User: A phenylalanine on a helix, beside a stretch of strand, marks this site on the catalytic subunit of bacterial molybdopterin synthase. The binder is an 81-residue miniprotein.

Target: MGEASSKITAKTGADDMIEITECPLSPERVIAKVRSSDCGCVVTYIGLIRNCSEGKPVLSVEYRDPNEDAKNQLQKIADEAKQQWQISHMAISHRIGKLSIGEINLVIAVASAHRIEGFNACQYAVDQFKQRLPTKKLETYQDGSANKRV

Starting binder: GKYDENSLSFELEGFTITVFKSGIIVVPPVNPNDENYEYQVATDLDNEDPDYSYFMIKSKKGIRTLRVPKKKIEKKLRLLQ

This is the structural model for those sequences.
């Protein structure tokens, strides 16, 4: 336990803009991470488990991060959005584990001076999340069938 | 759904309006007509209306304004105290 430990503790708060958790998400907390006095707009996306998917009634959805890489992939998405649009901050929280209908699996919040760049950056993050598949998704339907995203 | 014990909610036009002491959030419906339906919500930048809070809702159908009565928000805030 040397003098180096003091430098480590000073850095931990800087990485909380991207969160992977098994705990229920709080959209209010995610919005608070990006709110600042120099931004006129906050755009929020809240993704929740809907009662119907693929034309079938949903029972549950499970997300897994077996390679422990989802946080890094989400950070890359946020960095790319900042490179393409003039936004101040972007926060992304993704809930993993087994989720029921109405539970929130993804929250994205973007702070910007104007709503257009906020909408664009937020949409980019949503689209890239779905395209890159940073977590493994298993969707179970009420008829007992399942659909797996690997 | 509920996000923590320090909030109260009401329904408006299919959205769930959740009130915290620190602010409000607008939660999209569980039952959209389109299974690929997505909502983004932006705060109305210059709204000083005494009766309503305004939110811009972007979806595949376009952008529209959701008007949330301030009296309903204030009622929930008083119950949180």
């Amino acid at each position: 336990m040397g003098e180096a430990s003091s430098k480590i503790t000073a850095k931990t708060g800087a990485d909380d803009m991207i969160e992977i958790t098994e705990c229920p998400l709080s959209p209010e907390r995610v919005i608070a991470k990006v709110r600042s006095s120099d931004c006129g707009c906050v755009v929020t996306y809240i993704g929740l488990i809907r009662n119907c998917s693929e034309g079938k009634p949903v029972l549950s959805v499970e997300y897994r991060d077996p390679n422990e890489d989802a946080k890094n992939q989400l950070q890359k998405i946020a960095d790319e959005a900042k490179q393409q649009w003039q936004i101040s901050h972007m926060a992304i929280s993704h809930r993993i584990g087994k989720l029921s209908i109405g539970e929130i699996n993804l929250v994205i919040a973007v702070a910007s001076a104007h709503r257009i760049e906020g909408f664009n950056a937020c949409q980019y993050a949503v689209d890239q999340f779905k395209q890159r598949l940073p977590t493994k998704k298993l969707e179970t339907y009420q008829d007992g069938s399942a659909n797996k995203r690997v | 759904g509920k996000y923590d014990e320090n909030s109260l909610s009401f329904e408006l036009e299919g959205f769930t309006i959740t009130v915290f002491k620190s602010g409000i959030i607008v939660v999209p419906p569980v039952n959209p007509n389109d299974e690929n339906y997505e909502y983004q919500v932006a705060t109305d930048l210059d709204n000083e209306d005494p009766d309503y809070s305004y939110f811009m809702i972007k979806s595949k159908k376009g952008i529209r304004t959701l008007r949330v009565p301030k009296k309903k928000i204030e009622k929930k805030l008083r119950l949180l105290q």

How do they fit together?

Reply: The structures and the effects of edits are all inferred from computer predictions, not measured. The binder's fourth strand pairs with the target through a backbone hydrogen bond from V41 to target T44. Binder Q40, A42, K58 and I63 gather around that phenylalanine, F119. Each candidate is built on the best design so far, the reference, and compared with it.

User: Does Q40→M/R78→K show enhanced affinity over the reference?

Reply: No, predicted affinity is comparable, so the reference stays. Q40, on the fourth strand, lies against target F119 and C122 and hydrogen-bonds to Q123. Methionine keeps those neighbours and adds Y45, while the hydrogen bond to Q123 passes to binder E38. Position 78, on the binder's helix, has no lasting target contact either way.

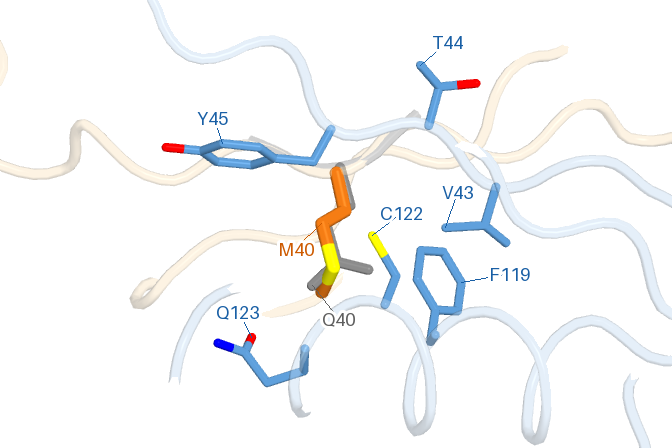
Q40→M beside target Y45, F119, C122 and Q123, with the old side chain gray, the new one orange and the target blue. These views use one predicted model apiece and draw its polar contacts as dashes; only those that persist from model to model count as bonds in the text.

User: Verdict on Q40→A?

Reply: Strongly detrimental, by prediction. Alanine still meets target F119 but loses C122 and the hydrogen bond to Q123. Since the methionine candidate holds its own, this position probably needs reach more than an amide.

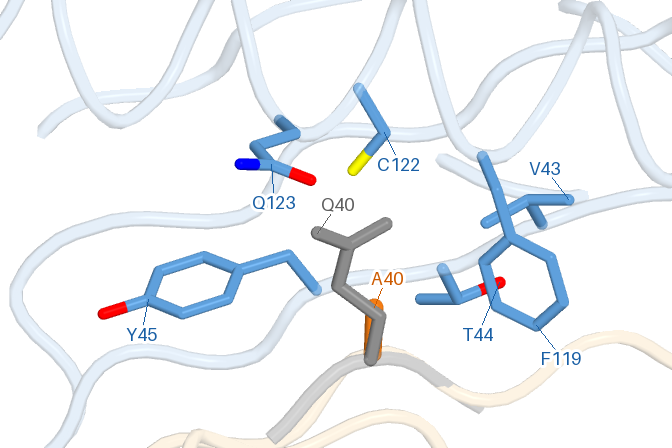
Q40→A with target Y45, F119, C122 and Q123.

User: Evaluate how Y39→D affects this binder.

Reply: It probably underperforms the reference by a wide margin. Y39, in the loop before the fourth strand, only grazes target T44 and Y45, yet with aspartate the binder has no reliable predicted placement. Such light contacts do not explain the drop.

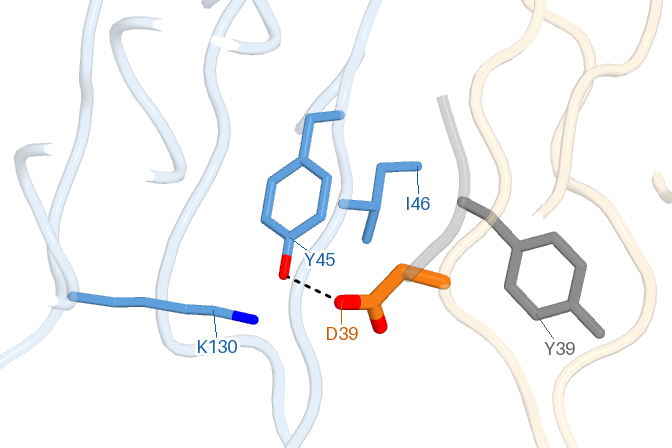
Y39→D with target Y45, I46 and K130.

User: Does Y39→E improve complementarity at the interface?

Reply: No, predicted binding worsens sharply. Glutamate just brushes target Y45, and binder P28 loses target I46 and L48. The ring may support the binder's loop, or negative charge may be unwelcome here; two acidic replacements cannot separate these ideas.

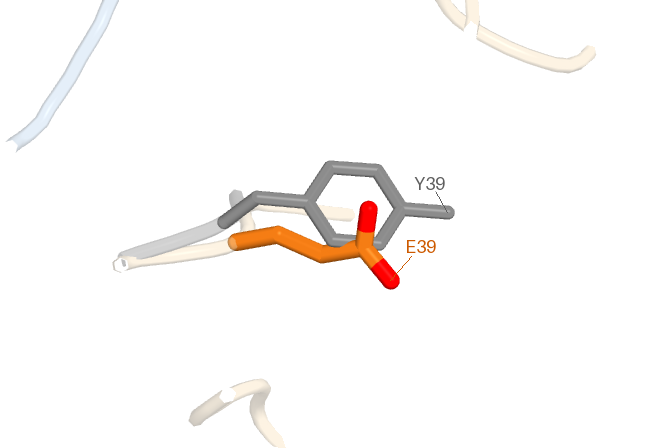
Y39→E, with no target residue near enough to draw.

User: After E35→Y, how well does this binder bind?

Reply: Probably less well than before. E35, in the same loop, makes a backbone hydrogen bond to target R50, whereas tyrosine only skims R50 and C52. The bulky ring may shift the loop out of bonding position.

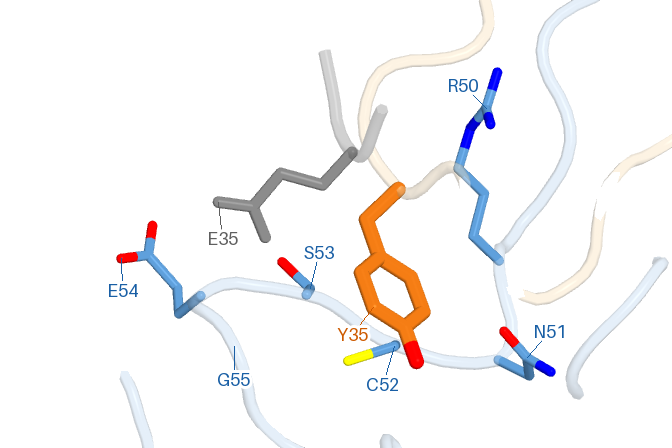
E35→Y near target R50, N51 and C52.

User: Does T43→E show enhanced affinity over the reference?

Reply: Yes, predicted affinity is enhanced, and this becomes the reference. T43, on the fourth strand, hardly meets target V42. Glutamate forms a salt bridge with target R35, and its backbone hydrogen-bonds to that of V42. Binder L45 also gains a backbone bond to target G40, but so do some weaker candidates. The likelier explanation is a long acidic side chain reaching the arginine and securing the strand pairing.

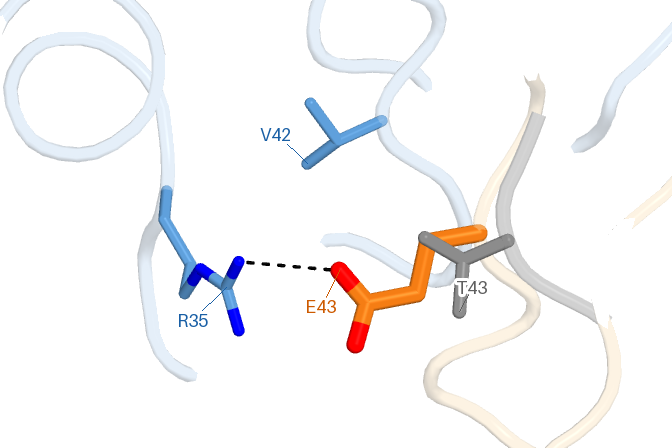
T43→E with target R35 and V42.

User: Verdict on I25→M?

Reply: Beneficial in the prediction, so it joins E43 in the reference. On the third strand, I25 rests against target P27, E28 and I31. Methionine trades E28 for I46, and binder F20 gains contact with target I31. A flexible, unbranched side chain may fit this hydrophobic patch between helix and strand more easily.

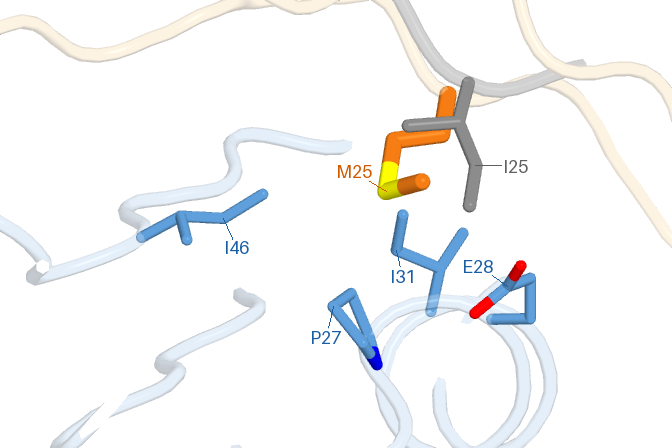
I25→M among target P27, E28, I31 and I46.

User: Evaluate how D51→Y affects this binder.

Reply: It probably matches the reference, which stays. Neither residue at this loop position engages the target consistently, so a large change in chemistry has little to act on.

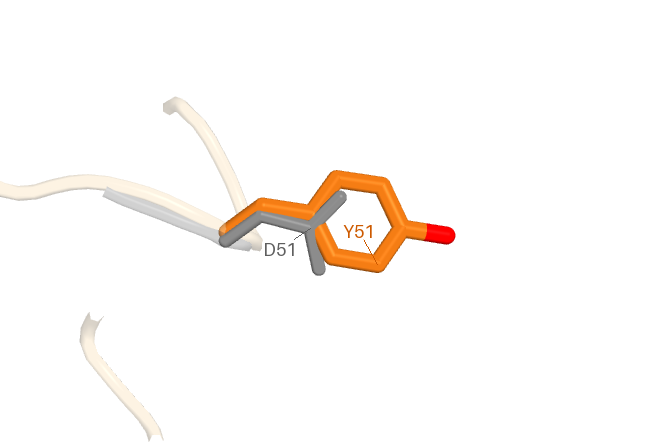
D51→Y, with no target residue within drawing range.

User: Does D34→E improve complementarity?

Reply: No, predicted binding is essentially unchanged. D34 sits in a loop without lasting target contact. The longer glutamate grazes target R50 but forms no salt bridge, so opposite charges merely coming close seems insufficient.

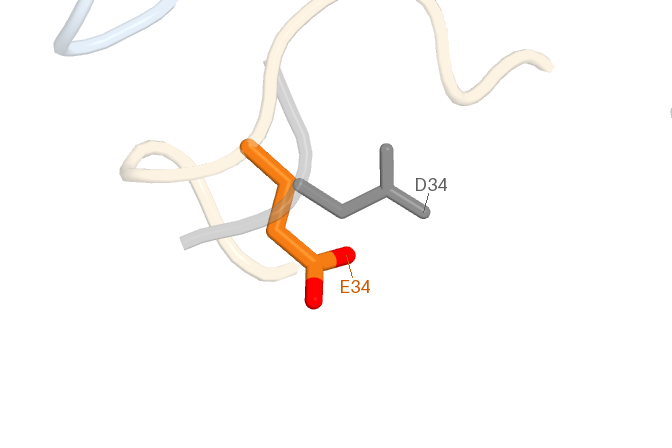
D34→E, shown without target residues because none is close enough.

User: After E38→D, how well does it bind?

Reply: Probably about as well as before, and E38 stays. This loop glutamate leans on target Y45 and forms a salt bridge with K130. Aspartate gives up Y45 but keeps the bridge, suggesting that charge matters more than length here.

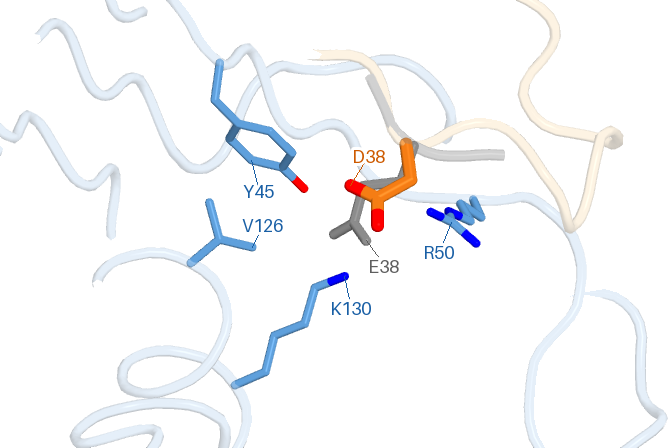
E38→D with target Y45, R50, V126 and K130.

User: Does L45→Q show enhanced affinity?

Reply: No, predicted affinity is greatly diminished. Just past the fourth strand, L45 nestles against target R35, C39 and G40, with a backbone hydrogen bond to G40. Glutamine loses that bond and touches the area only lightly, and a new salt bridge from binder D44 to target R115 does not compensate. This spot appears to prefer a hydrophobic side chain to a polar one of similar size.

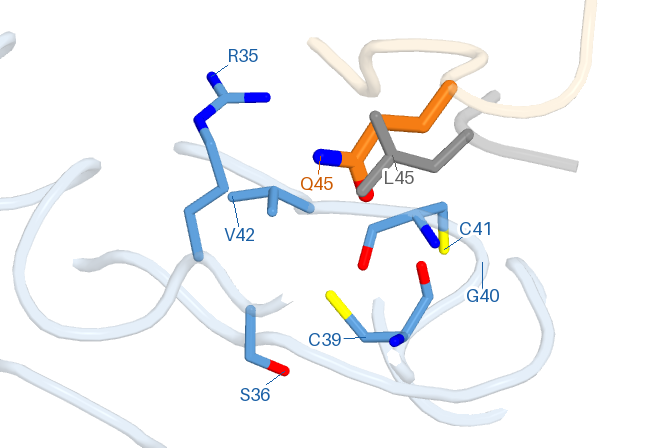
L45→Q beside target R35, C39, G40 and C41.

User: Verdict on E38→L?

Reply: Detrimental, as modelled. Leucine keeps the contact with target Y45 but cannot form the salt bridge to K130. Aspartate does the reverse at no evident cost, so the negative charge is probably what counts.

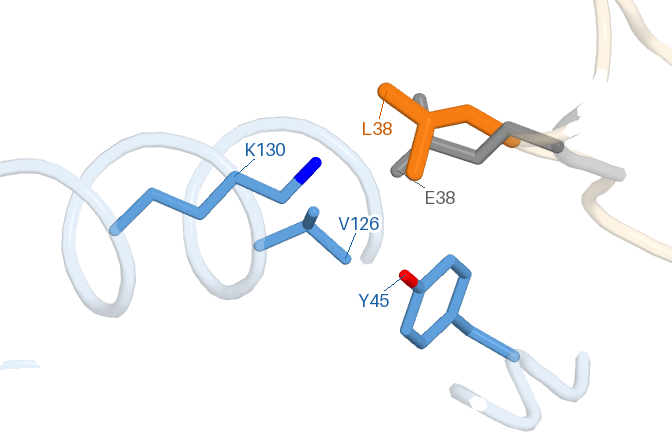
E38→L with target Y45, V126 and K130.

User: Evaluate how F20→M/D44→T affects this binder.

Reply: It probably falls far below the reference. F20, on the second strand, covers target E28 and I31, while D44, on the fourth, only brushes G40. With both edits, the prediction cannot place the binder with confidence. The lost ring or the lost charge could be responsible, and neither is tried alone.

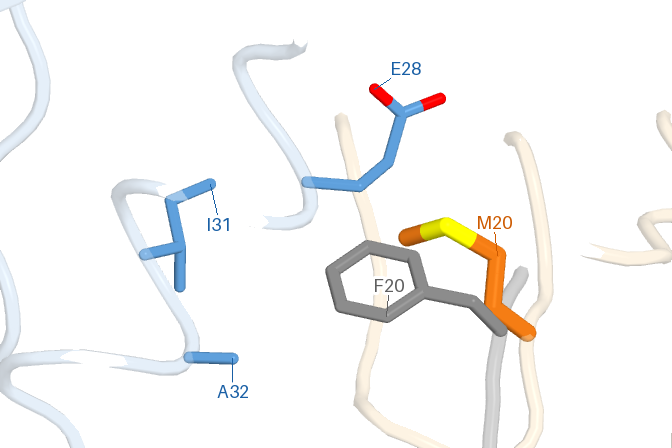
F20→M with target E28, I31 and A32.

User: Does E74→Q improve complementarity?

Reply: No, computed binding stays about level. This position on the binder's helix has no persistent target contact before or after, so its charge seems unimportant to the interface.

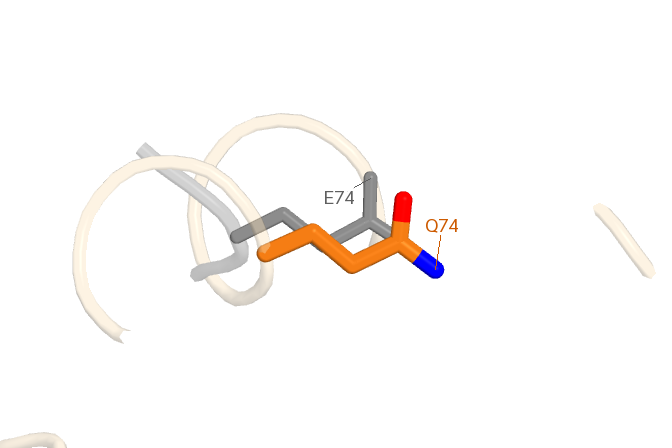
E74→Q, with no target residue nearby to draw.

User: After Q40→K/D46→N, how well does it bind?

Reply: Probably about as well as before, so neither edit is kept. Lysine retains target F119, C122 and the hydrogen bond to Q123, exchanging V43 for Y45, which again fits a need for length. In the loop, N46 touches target G40 as D46 does, and adds hydrogen bonds to the backbone of G40 and A113. The extra bonds bring no net gain, though the two edits could offset each other.

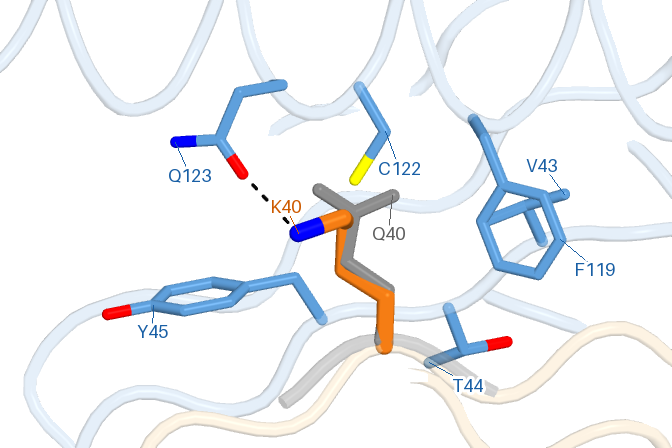
Q40→K with target V43, Y45, F119, C122 and Q123.

User: Does S22→D show enhanced affinity?

Reply: No, predicted affinity is comparable, and serine stays. This loop residue skims target A32 and R35. Aspartate settles against A32 but makes no salt bridge with R35, so its charge apparently goes unused.

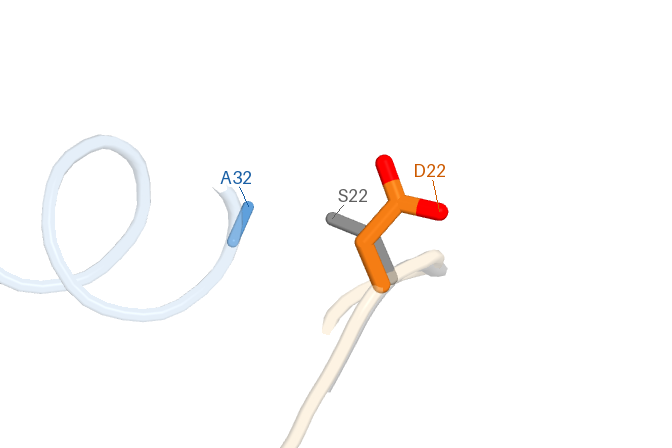
S22→D beside target A32.

User: Verdict on P28→I/M56→F?

Reply: Predicted to be beneficial, and both edits enter the reference. On the third strand, P28 has no stable target contact in the previous reference, whereas isoleucine reaches target I46. On the fifth, phenylalanine lies against target R115 as methionine does. Isoleucine suits a strand better than proline, and an aromatic ring can stack on arginine, but neither edit can be credited alone. Nearby contacts also shift: binder I24 gains target E28 and I31, while M25 loses P27 and I31.

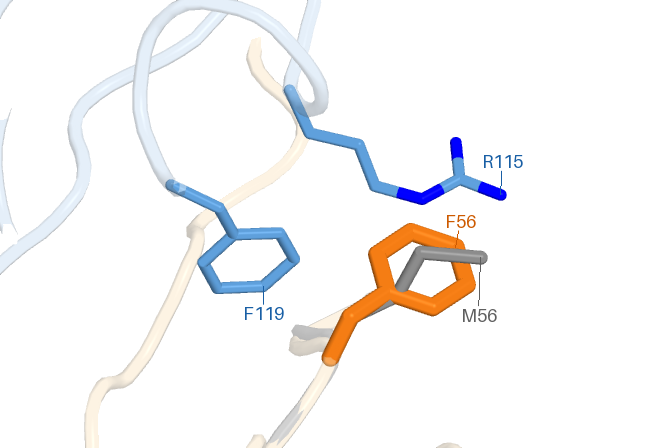
M56→F with target R115 and F119.

User: Which design is best overall?

Reply: The one carrying I25→M/P28→I/T43→E/M56→F. Its predicted binding is far better than the starting design's, and its interface is modelled with confidence.

Final binder: GKYDENSLSFELEGFTITVFKSGIMVVIPVNPNDENYEYQVAEDLDNEDPDYSYFFIKSKKGIRTLRVPKKKIEKKLRLLQ

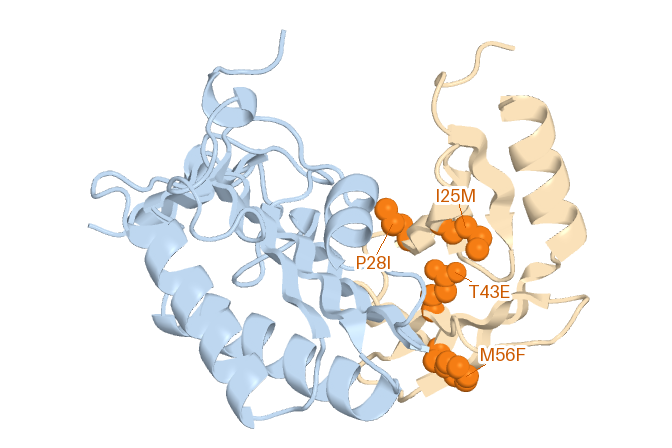
The final complex, with the target pale blue, the binder pale orange and the side chains that differ from the start as orange spheres.

User: What does this target want from a binder?

Reply: The predictions favor a strand paired with the target's backbone, with binder V41, E43 and L45 bonding to target T44, V42 and G40. Along it, they favor a long side chain at 40 reaching target F119, C122 and Q123, glutamate at 43 for target R35, and hydrophobic leucine at 45. Just before it, they favor an acid at 38 for target K130. Binder A42 and K58 also flank target F119, though neither is varied.

On the neighbouring strands, the favored residues are methionine at 25, although its early contacts do not all persist, and the combination of isoleucine at 28, against target I46, with phenylalanine at 56, against target R115.

The predictions argue against alanine at binder position 40, acids in place of Y39, tyrosine at 35, leucine at 38, glutamine at 45 and the pair F20→M/D44→T. Edits with little or no target contact, as at 34, 51 and 74, leave predicted binding about where it is.